# Shaping a minibinder for ribosome-binding factor A

A binder at this site on ribosome-binding factor A from Methanomethylovorans faces a mixed chemical problem. It has to cover hydrophobic side chains, offer hydrogen bonds to an exposed stretch of backbone, and accommodate the charged residues around them. Every structure and every effect on binding described here is computed, and none is measured.

Target sequence: MSTLSPLYDEKLQQIKAILLETFAGEDVRIIRIDLDKRGYSHNSTEIAIGILSRSQGDRKKLIDSMEKIGKINFPYTMDLIDLSRVSESLRAQLLEDGEVWKDWK

Starting binder sequence: SLAEELFELSLNAMAQFAGIDDQPPTEKNKKELSEKLDKISKLQKKYDKLTGADKGGPIDVRFLPAFLKVLIRNYIQ

Here is the predicted structure of the unmutated complex.
Amino acid sequence: MSTLSPLYDEKLQQIKAILLETFAGEDVRIIRIDLDKRGYSHNSTEIAIGILSRSQGDRKKLIDSMEKIGKINFPYTMDLIDLSRVSESLRAQLLEDGEVWKDWK
Amino acid sequence: SLAEELFELSLNAMAQFAGIDDQPPTEKNKKELSEKLDKISKLQKKYDKLTGADKGGPIDVRFLPAFLKVLIRNYIQ
């Protein structure tokens, strides 16, 4: 039990580091989303991260982060969600009680 | 590239759904979204094969968020 928890945290920190580096200097929020609290636990998603941009998000940076994260040896399913591309109602739901990894400048 | 094609198609599907999800689906919207989801699924499988995620080693990063795929499928079913 405890061995899996430290490994899980290690891999989450790797994901976080990639996102913080990729979006360094960008005016974006990065939030870890608790899909279970939002009622989406049956969607086979184990890790959900939202990116919210004040302006149009940088597609190259989103793609680059997906490719870098995809190289981590960690057999989990992940959603990287462009929160600027979802409805306002869904965005508000997903942001409720989320863990802020990066805040607005 | 395959990642760019997946990203653009996934973004397109998300944007279409966000614009119409408060309305009943039309037959046109059902067909368009269904075709996009099918193509995204095929491309995602190809991407996972190239990265090895289909074998459970690397993180399975979904270009179309999995929960949105379910929401869209429920909307058009």

The 77-residue binder meets the target through its first helix, its third helix and the loop leading into the third. Each candidate is made from the best design so far, called the reference, and compared with it. Changes carry forward only when a candidate becomes the reference.

## Candidate 1: p.Pro65Arg

Q: Binder Pro65, in the loop just before helix 3, rests against target strand residues Asp79 and Ile81. What happens with arginine here?

A: The modelled interface deteriorates sharply. The candidate cannot be placed on the target with confidence, so its contacts are unknown. Arginine could in principle pair with aspartate, but proline's compact ring, which restricts the backbone, may matter more.

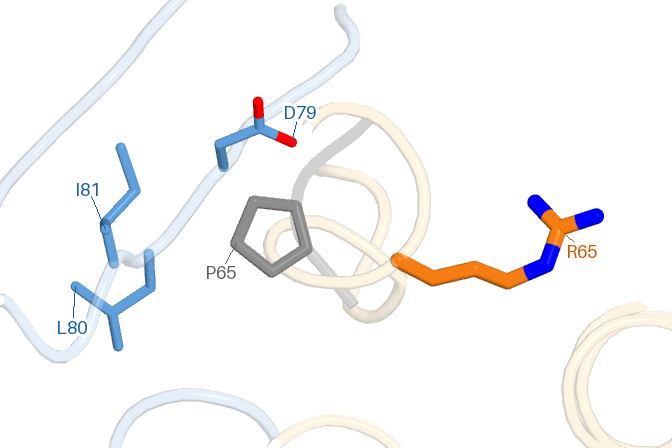
The p.Pro65Arg variant is laid onto the reference pose, with the old side chain gray, the new one orange, and target Asp79, Leu80 and Ile81 blue. Dashes in these pictures mark polar contacts in a single prediction; some don't hold up in repeat predictions, and the text doesn't count them.

## Candidate 2: p.Pro65Met

Q: How does uncharged methionine fare in place of binder Pro65, against target Asp79 and Ile81?

A: Again the modelled interface deteriorates greatly. Met65 keeps both contacts and reaches target Ile33, while nearby binder residues engage target Leu80 and binder Ile59 leaves target Ile72. These contacts do not explain so large a setback; lost loop rigidity might.

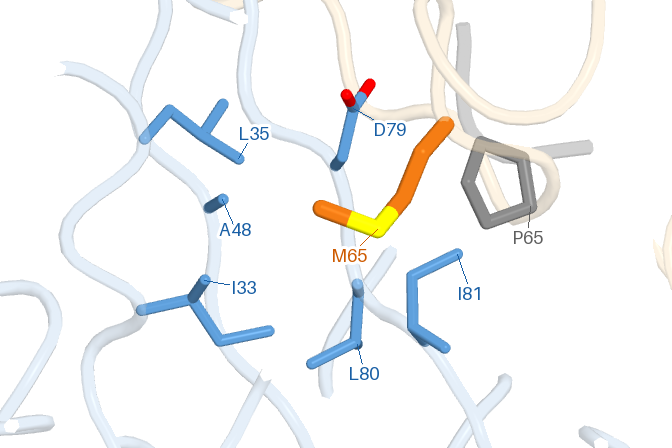
The p.Pro65Met change is shown with target Ile33, Asp79, Leu80 and Ile81.

## Candidate 3: p.Met14Trp

Q: Binder Met14, in helix 1, lies against target Arg85. What does tryptophan do there?

A: The modelled interface deteriorates. Trp14 forms a hydrogen bond to the backbone of target Arg85, but binder Ala18 loses contact with target Val86. The bulky ring may disturb how the helix sits on this target loop.

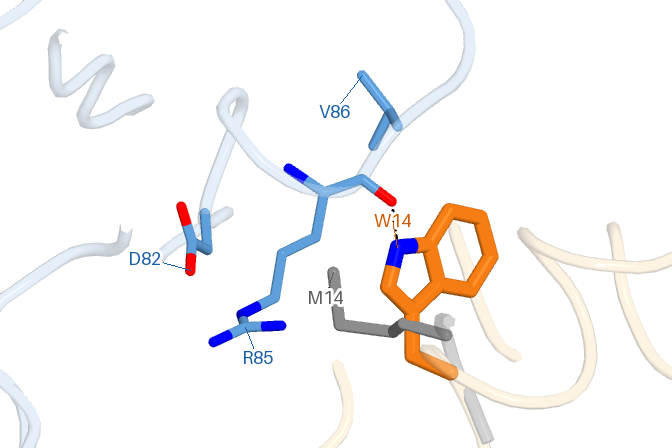
The p.Met14Trp change appears beside target Asp82, Arg85 and Val86.

## Candidate 4: p.Ile59Lys and p.Leu68Met

Q: Binder loop residue Ile59 nestles among target Ile15, Ile69, Ile72 and Phe74, with backbone hydrogen bonds to the last two. Binder Leu68, in helix 3, grazes target Val86 and Leu90. What follows when they become lysine and methionine?

A: The modelled interface is about the same. Lys59 retains only packing with target Phe74, and the loop loses several backbone hydrogen bonds, while Met68 settles against target Val86 and Leu90. A gain may offset a loss, but neither change is tested alone.

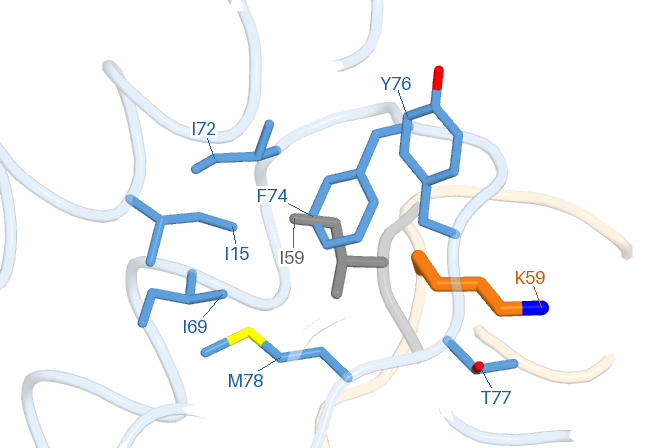
The p.Ile59Lys change is shown among target Ile15, Ile69, Ile72 and Phe74.

## Candidate 5: p.Pro65Lys

Q: What if lysine takes the place of binder Pro65 on target Asp79 and Ile81?

A: The modelled interface deteriorates severely, and no reliable placement emerges. Since neutral methionine also fares badly, removing proline is a likelier common cause than adding charge.

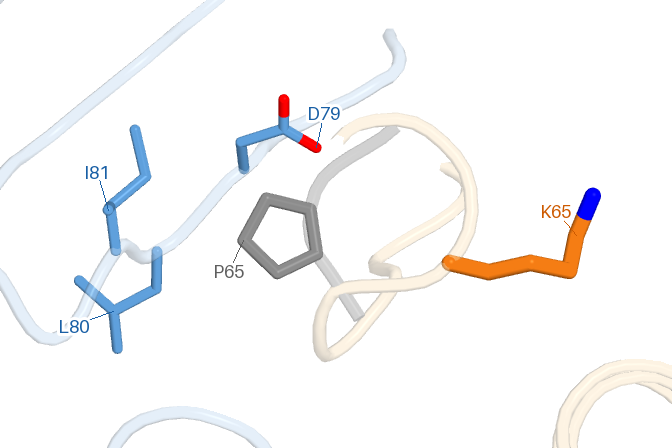
The p.Pro65Lys variant is laid onto the reference pose beside target Asp79, Leu80 and Ile81.

## Candidate 6: p.Ile59Val and p.Pro65Val

Q: Binder Ile59 occupies the hydrophobic patch around target Ile69, and binder Pro65 meets target Asp79 and Ile81. What comes of valine at both positions?

A: There is a large deterioration in the modelled interface, with no dependable bound arrangement. Loss of proline is the natural suspect given the other variants, although p.Ile59Val may contribute.

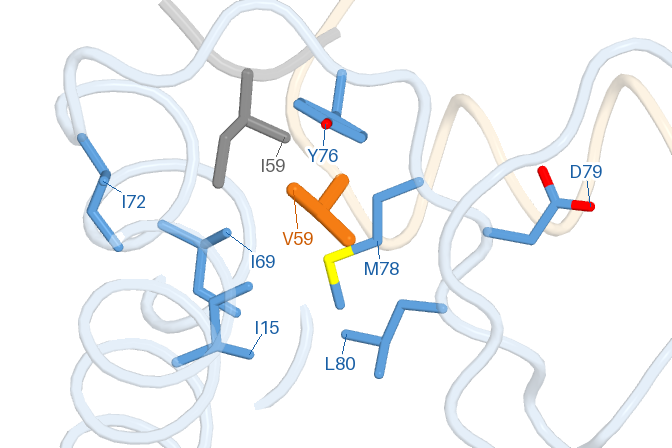
The p.Ile59Val change is overlaid on the reference pose near target Ile15, Ile69 and Ile72.

## Candidate 7: p.Met14Ile

Q: Binder Met14 presents a flexible, nonpolar chain to target Arg85. How does branched isoleucine compare?

A: The modelled interface holds roughly steady. Ile14 still touches target Arg85, while binder Ile59 trades target Ile15 and Ile72 for Gly70. A medium-sized nonpolar side chain seems sufficient at position 14.

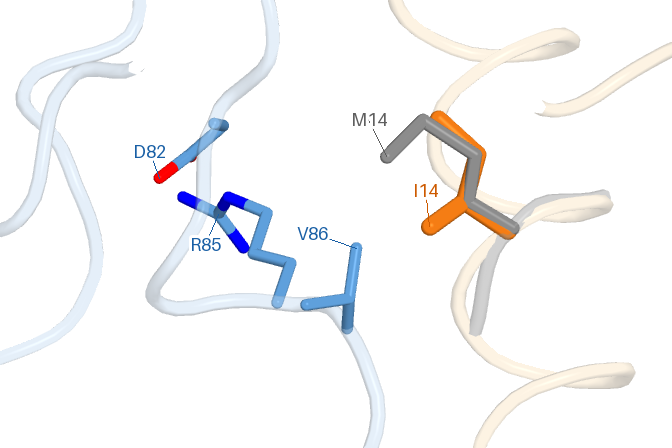
Target Asp82, Arg85 and Val86 are drawn around p.Met14Ile.

## Candidate 8: p.Ala15Asp and p.Asp60Lys

Q: Binder Ala15, in helix 1, only brushes target Arg85, and binder loop residue Asp60 makes backbone hydrogen bonds with target Tyr76 and Met78. What do aspartate at 15 and lysine at 60 bring?

A: The modelled interface improves, and this candidate becomes the reference. Asp15 lies against target Arg85 and forms a salt bridge with it. Lys60 preserves the backbone bonds and adds contact with target Thr77, while binder Arg62 gains a salt bridge to target Glu46. Better charge matching is a plausible reason, though neither change can take the credit alone.

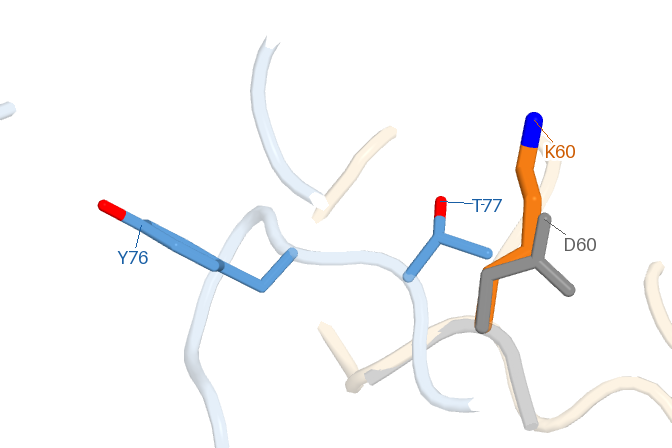
The p.Asp60Lys change is shown with target Tyr76 and Thr77.

## Candidate 9: p.Ala18Glu

Q: Binder Ala18, late in helix 1, contacts target Val86. What is the effect of glutamate?

A: Little changes in the modelled interface. Glu18 touches target Val86 and Ser87, but binder Asp21 loses its hydrogen bond to that serine. With some packing added elsewhere, gains and losses may cancel.

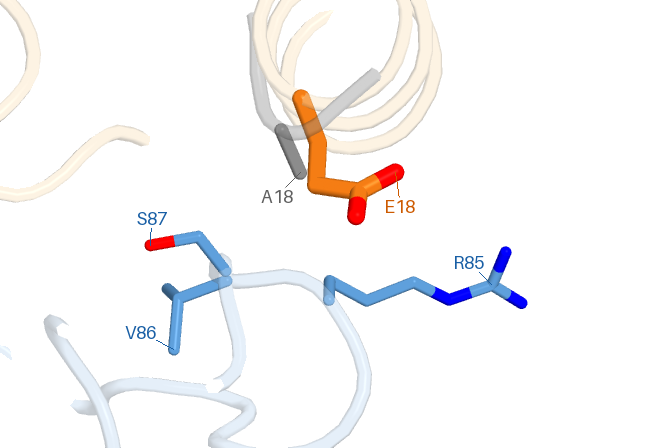
The p.Ala18Glu change appears beside target Arg85, Val86 and Ser87.

## Candidate 10: p.Arg62Val

Q: Binder loop residue Arg62 forms salt bridges with target Glu46 and Asp79, touches target Thr77 and pairs its backbone with target Met78. What happens with valine?

A: The modelled interface stays about level. Val62 gives up the salt bridges but keeps the packing and backbone bond. Those bridges apparently add little, perhaps because water competes well for the charges.

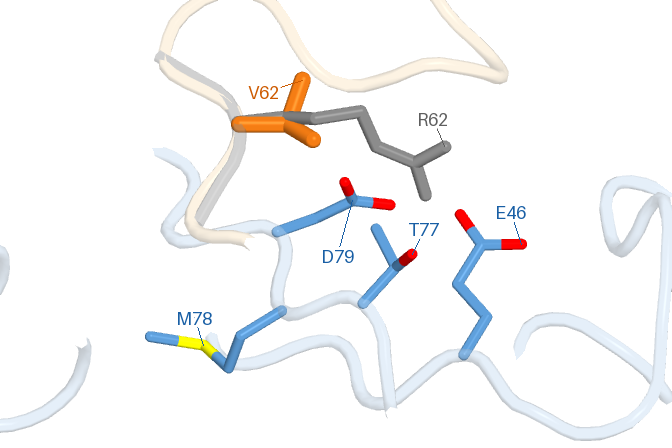
The p.Arg62Val change is shown with target Glu46, Thr77, Met78 and Asp79.

## Candidate 11: p.Phe63Tyr and p.Leu68Gly

Q: Binder loop residue Phe63 leans on target Met66, and binder Leu68 skims target Val86 and Leu90. How do tyrosine and glycine fare in their places?

A: Together they make the modelled interface deteriorate. Tyr63 keeps target Met66 and adds Leu80, whereas Gly68 has no lasting contact. Binder Met14, Asp21 and Val61 also lose interactions. Glycine may loosen helix 3, or the tyrosine hydroxyl may suit its nonpolar surroundings poorly; the pair cannot distinguish these explanations.

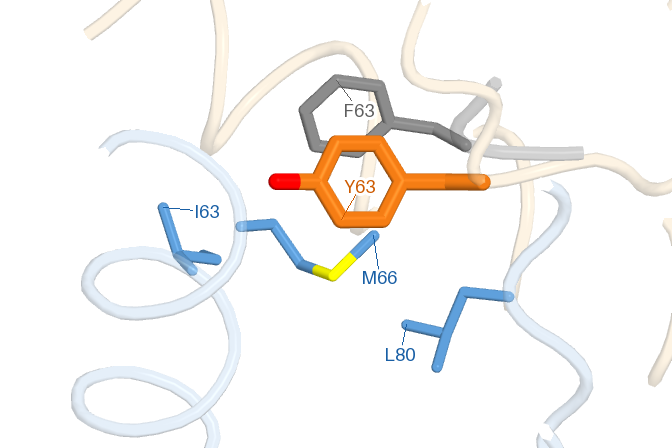
Target Ile63, Met66 and Leu80 are drawn around p.Phe63Tyr.

## Candidate 12: p.Asp21Val

Q: Binder Asp21, in the loop after helix 1, hydrogen-bonds to target Ser87. What does valine do here?

A: The modelled interface is essentially unchanged. Val21 scarcely reaches the serine and its side chain cannot form that bond, which suggests the bond is dispensable.

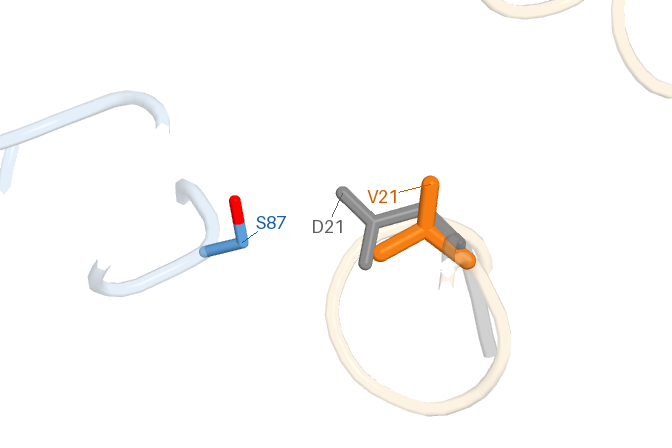
The p.Asp21Val change is shown beside target Ser87.

## Candidate 13: p.Val61Tyr and p.Leu71Val

Q: Binder loop residue Val61 sits among target Met66, Ile69 and Met78, while binder Leu71, in helix 3, meets target Tyr40 and Leu90. What if the first grows to tyrosine and the second shrinks to valine?

A: The modelled interface deteriorates. Tyr61 loses target Ile69 and Val71 loses target Leu90, although their other contacts persist. Poorer hydrophobic fit at either position, or both, could be responsible.

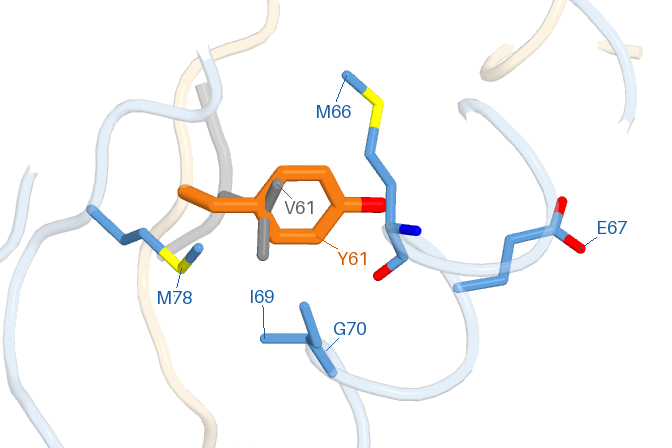
The p.Val61Tyr change appears among target Met66, Ile69 and Met78.

## Candidate 14: p.Met14Asp

Q: Binder Met14 rests on positively charged target Arg85. How does aspartate fare there?

A: With this change the modelled interface deteriorates. Asp14 still touches the arginine but lies close to negatively charged target Asp82. Binder Leu11, Asp15 and Ala18 lose packing, despite new hydrogen bonds nearby. Repulsion between the acids probably unsettles the helix.

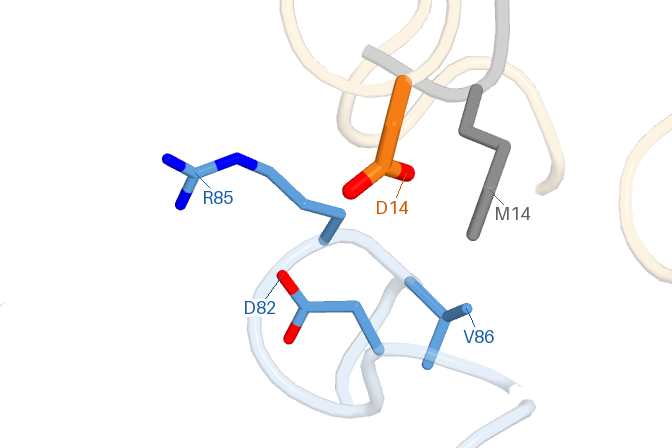
The p.Met14Asp change is shown with target Asp82, Arg85 and Val86.

## Candidate 15: p.Pro58Lys

Q: Binder loop residue Pro58 lightly touches target Gly70, Ile72, Asn73 and Phe74. What follows from lysine?

A: The modelled interface remains comparable. Lys58 makes only glancing contacts, now extending to target Pro75 and Tyr76, and binder Ile59 shifts its packing. Unlike binder Pro65, this proline appears replaceable.

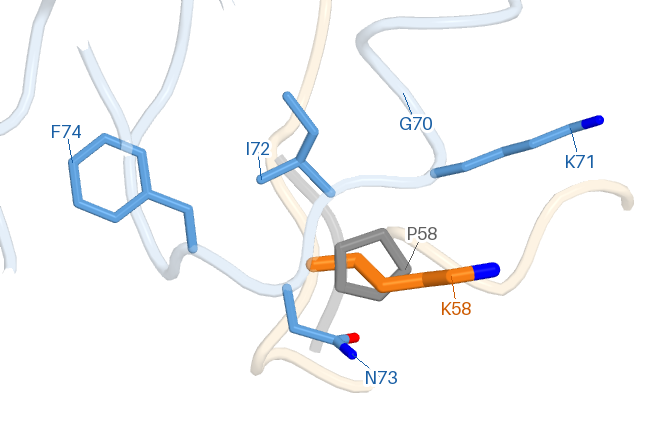
Target Gly70, Ile72, Asn73 and Phe74 are drawn beside p.Pro58Lys.

## Candidate 16: p.Leu11Ala

Q: Binder Leu11, in helix 1, presses against target Arg85. What happens when it is shortened to alanine?

A: The modelled interface improves, so p.Leu11Ala joins the reference. Ala11 still touches target Arg85, and the contacts do not explain the gain. A smaller side chain may give the arginine more room, and alanine generally suits helices.

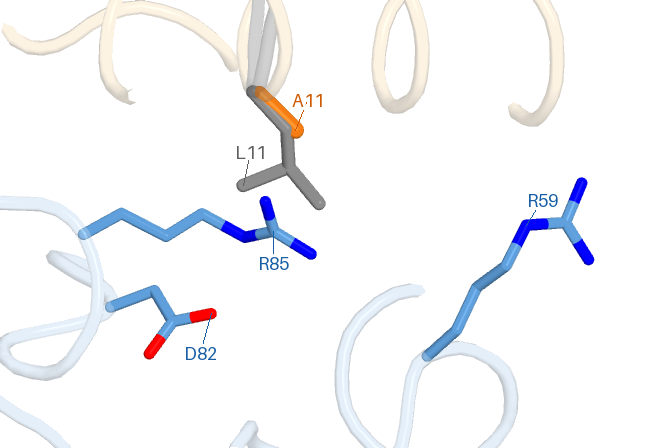
The p.Leu11Ala change is shown with target Arg59, Asp82 and Arg85.

## Candidate 17: p.Gly19Pro and p.Pro58Leu

Q: Binder Gly19, at the end of helix 1, has no consistent target contact, and binder Pro58 grazes the target loop around Asn73. What do proline at 19 and leucine at 58 do?

A: They leave the modelled interface much as it is. Pro19 finds no steady partner, while Leu58 settles on target Asn73. Elsewhere, binder Ile59 exchanges partners, binder Phe67 gains a backbone hydrogen bond to target Asp79, and binder Asp15 loses packing on target Arg85. These shifts may balance out.

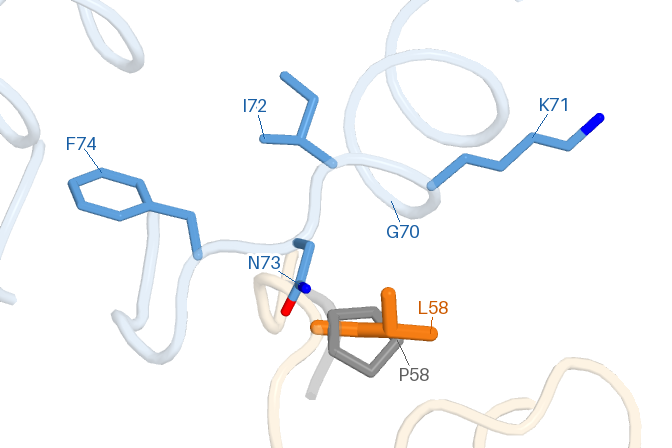
The p.Pro58Leu change appears beside target Ile72, Asn73 and Phe74.

## Candidate 18: p.Phe67Ile

Q: Binder Phe67, in helix 3, contacts target Leu35, Tyr40, Ile81, Leu90 and Leu94. How does isoleucine compare?

A: Here the modelled interface improves, and the change enters the reference. Ile67 keeps only target Tyr40, while binder Leu68 now rests on target Leu90. The contacts alone do not explain the improvement. Removing the rigid ring may let helix 3 settle more comfortably.

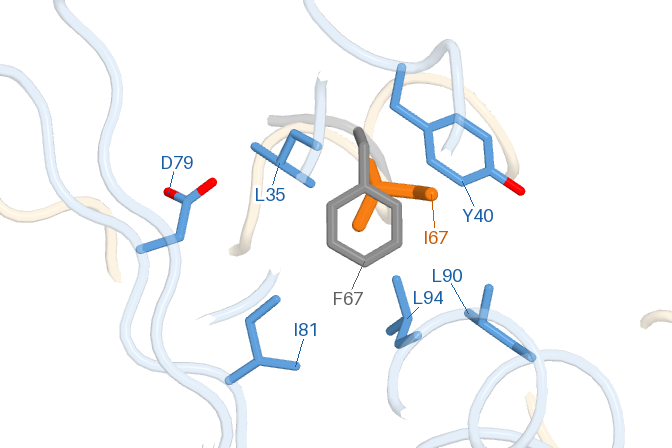
The p.Phe67Ile change is shown among target Leu35, Tyr40, Ile81, Leu90 and Leu94.

## Candidate 19: p.Asp15Asn

Q: Binder Asp15 lies against target Arg85 in a salt bridge. What happens with neutral asparagine?

A: The modelled interface is about the same, so the reference keeps aspartate. Asn15 retains the packing and hydrogen-bonds to the arginine, suggesting that a polar partner suffices without a full charge.

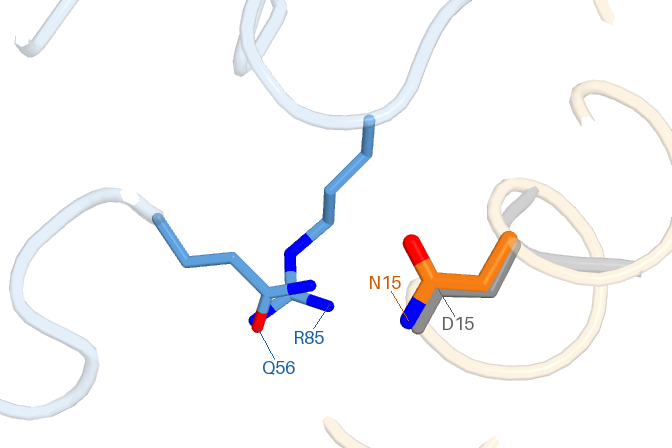
The p.Asp15Asn change is shown with target Gln56 and Arg85.

## The resulting design

Candidate 18 is the best overall, carrying p.Leu11Ala, p.Ala15Asp, p.Asp60Lys and p.Phe67Ile. Its modelled interface is greatly improved over the start and is predicted with confidence.

Final binder sequence: SLAEELFELSANAMDQFAGIDDQPPTEKNKKELSEKLDKISKLQKKYDKLTGADKGGPIKVRFLPAILKVLIRNYIQ

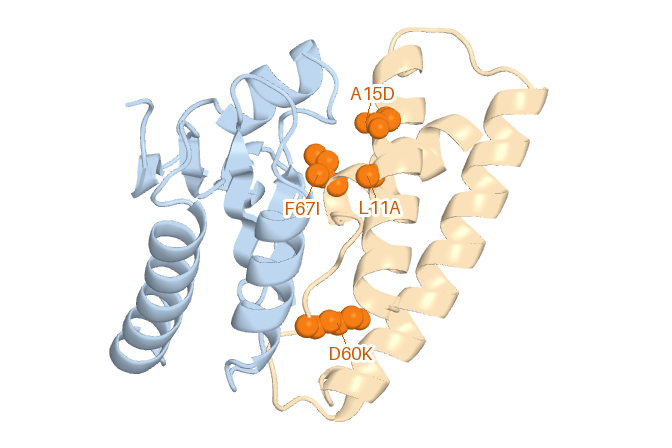
The final complex shows the target in pale blue and the binder in pale orange, with side chains that differ from the start as orange spheres.

## What this target wants from a binder

The predictions favor a binder loop whose backbone, between Gly57 and Arg62, pairs with target Ile72, Phe74, Tyr76 and Met78. Nonpolar binder Ile59, Val61 and Phe63 cover the adjoining patch, though none is changed in isolation. The clearest preference is for binder Pro65: every candidate lacking it fares far worse. Binder positions 18, 21, 58 and 62 tolerate the alternatives tried.

On helix 1, binder Phe7 and Glu8 provide packing and a salt bridge at target Arg59, but are never varied. Around target Arg85, the predictions favor a small side chain at binder position 11, a medium nonpolar one at 14, and aspartate or asparagine at 15, the last tested only alongside binder Lys60. On helix 3, they favor isoleucine over phenylalanine at 67, with binder Leu68 and Leu71 covering target Leu90.

The predictions argue against replacing binder Pro65, placing a bulky ring or an acid at binder position 14, and combining p.Phe63Tyr with p.Leu68Gly or p.Val61Tyr with p.Leu71Val.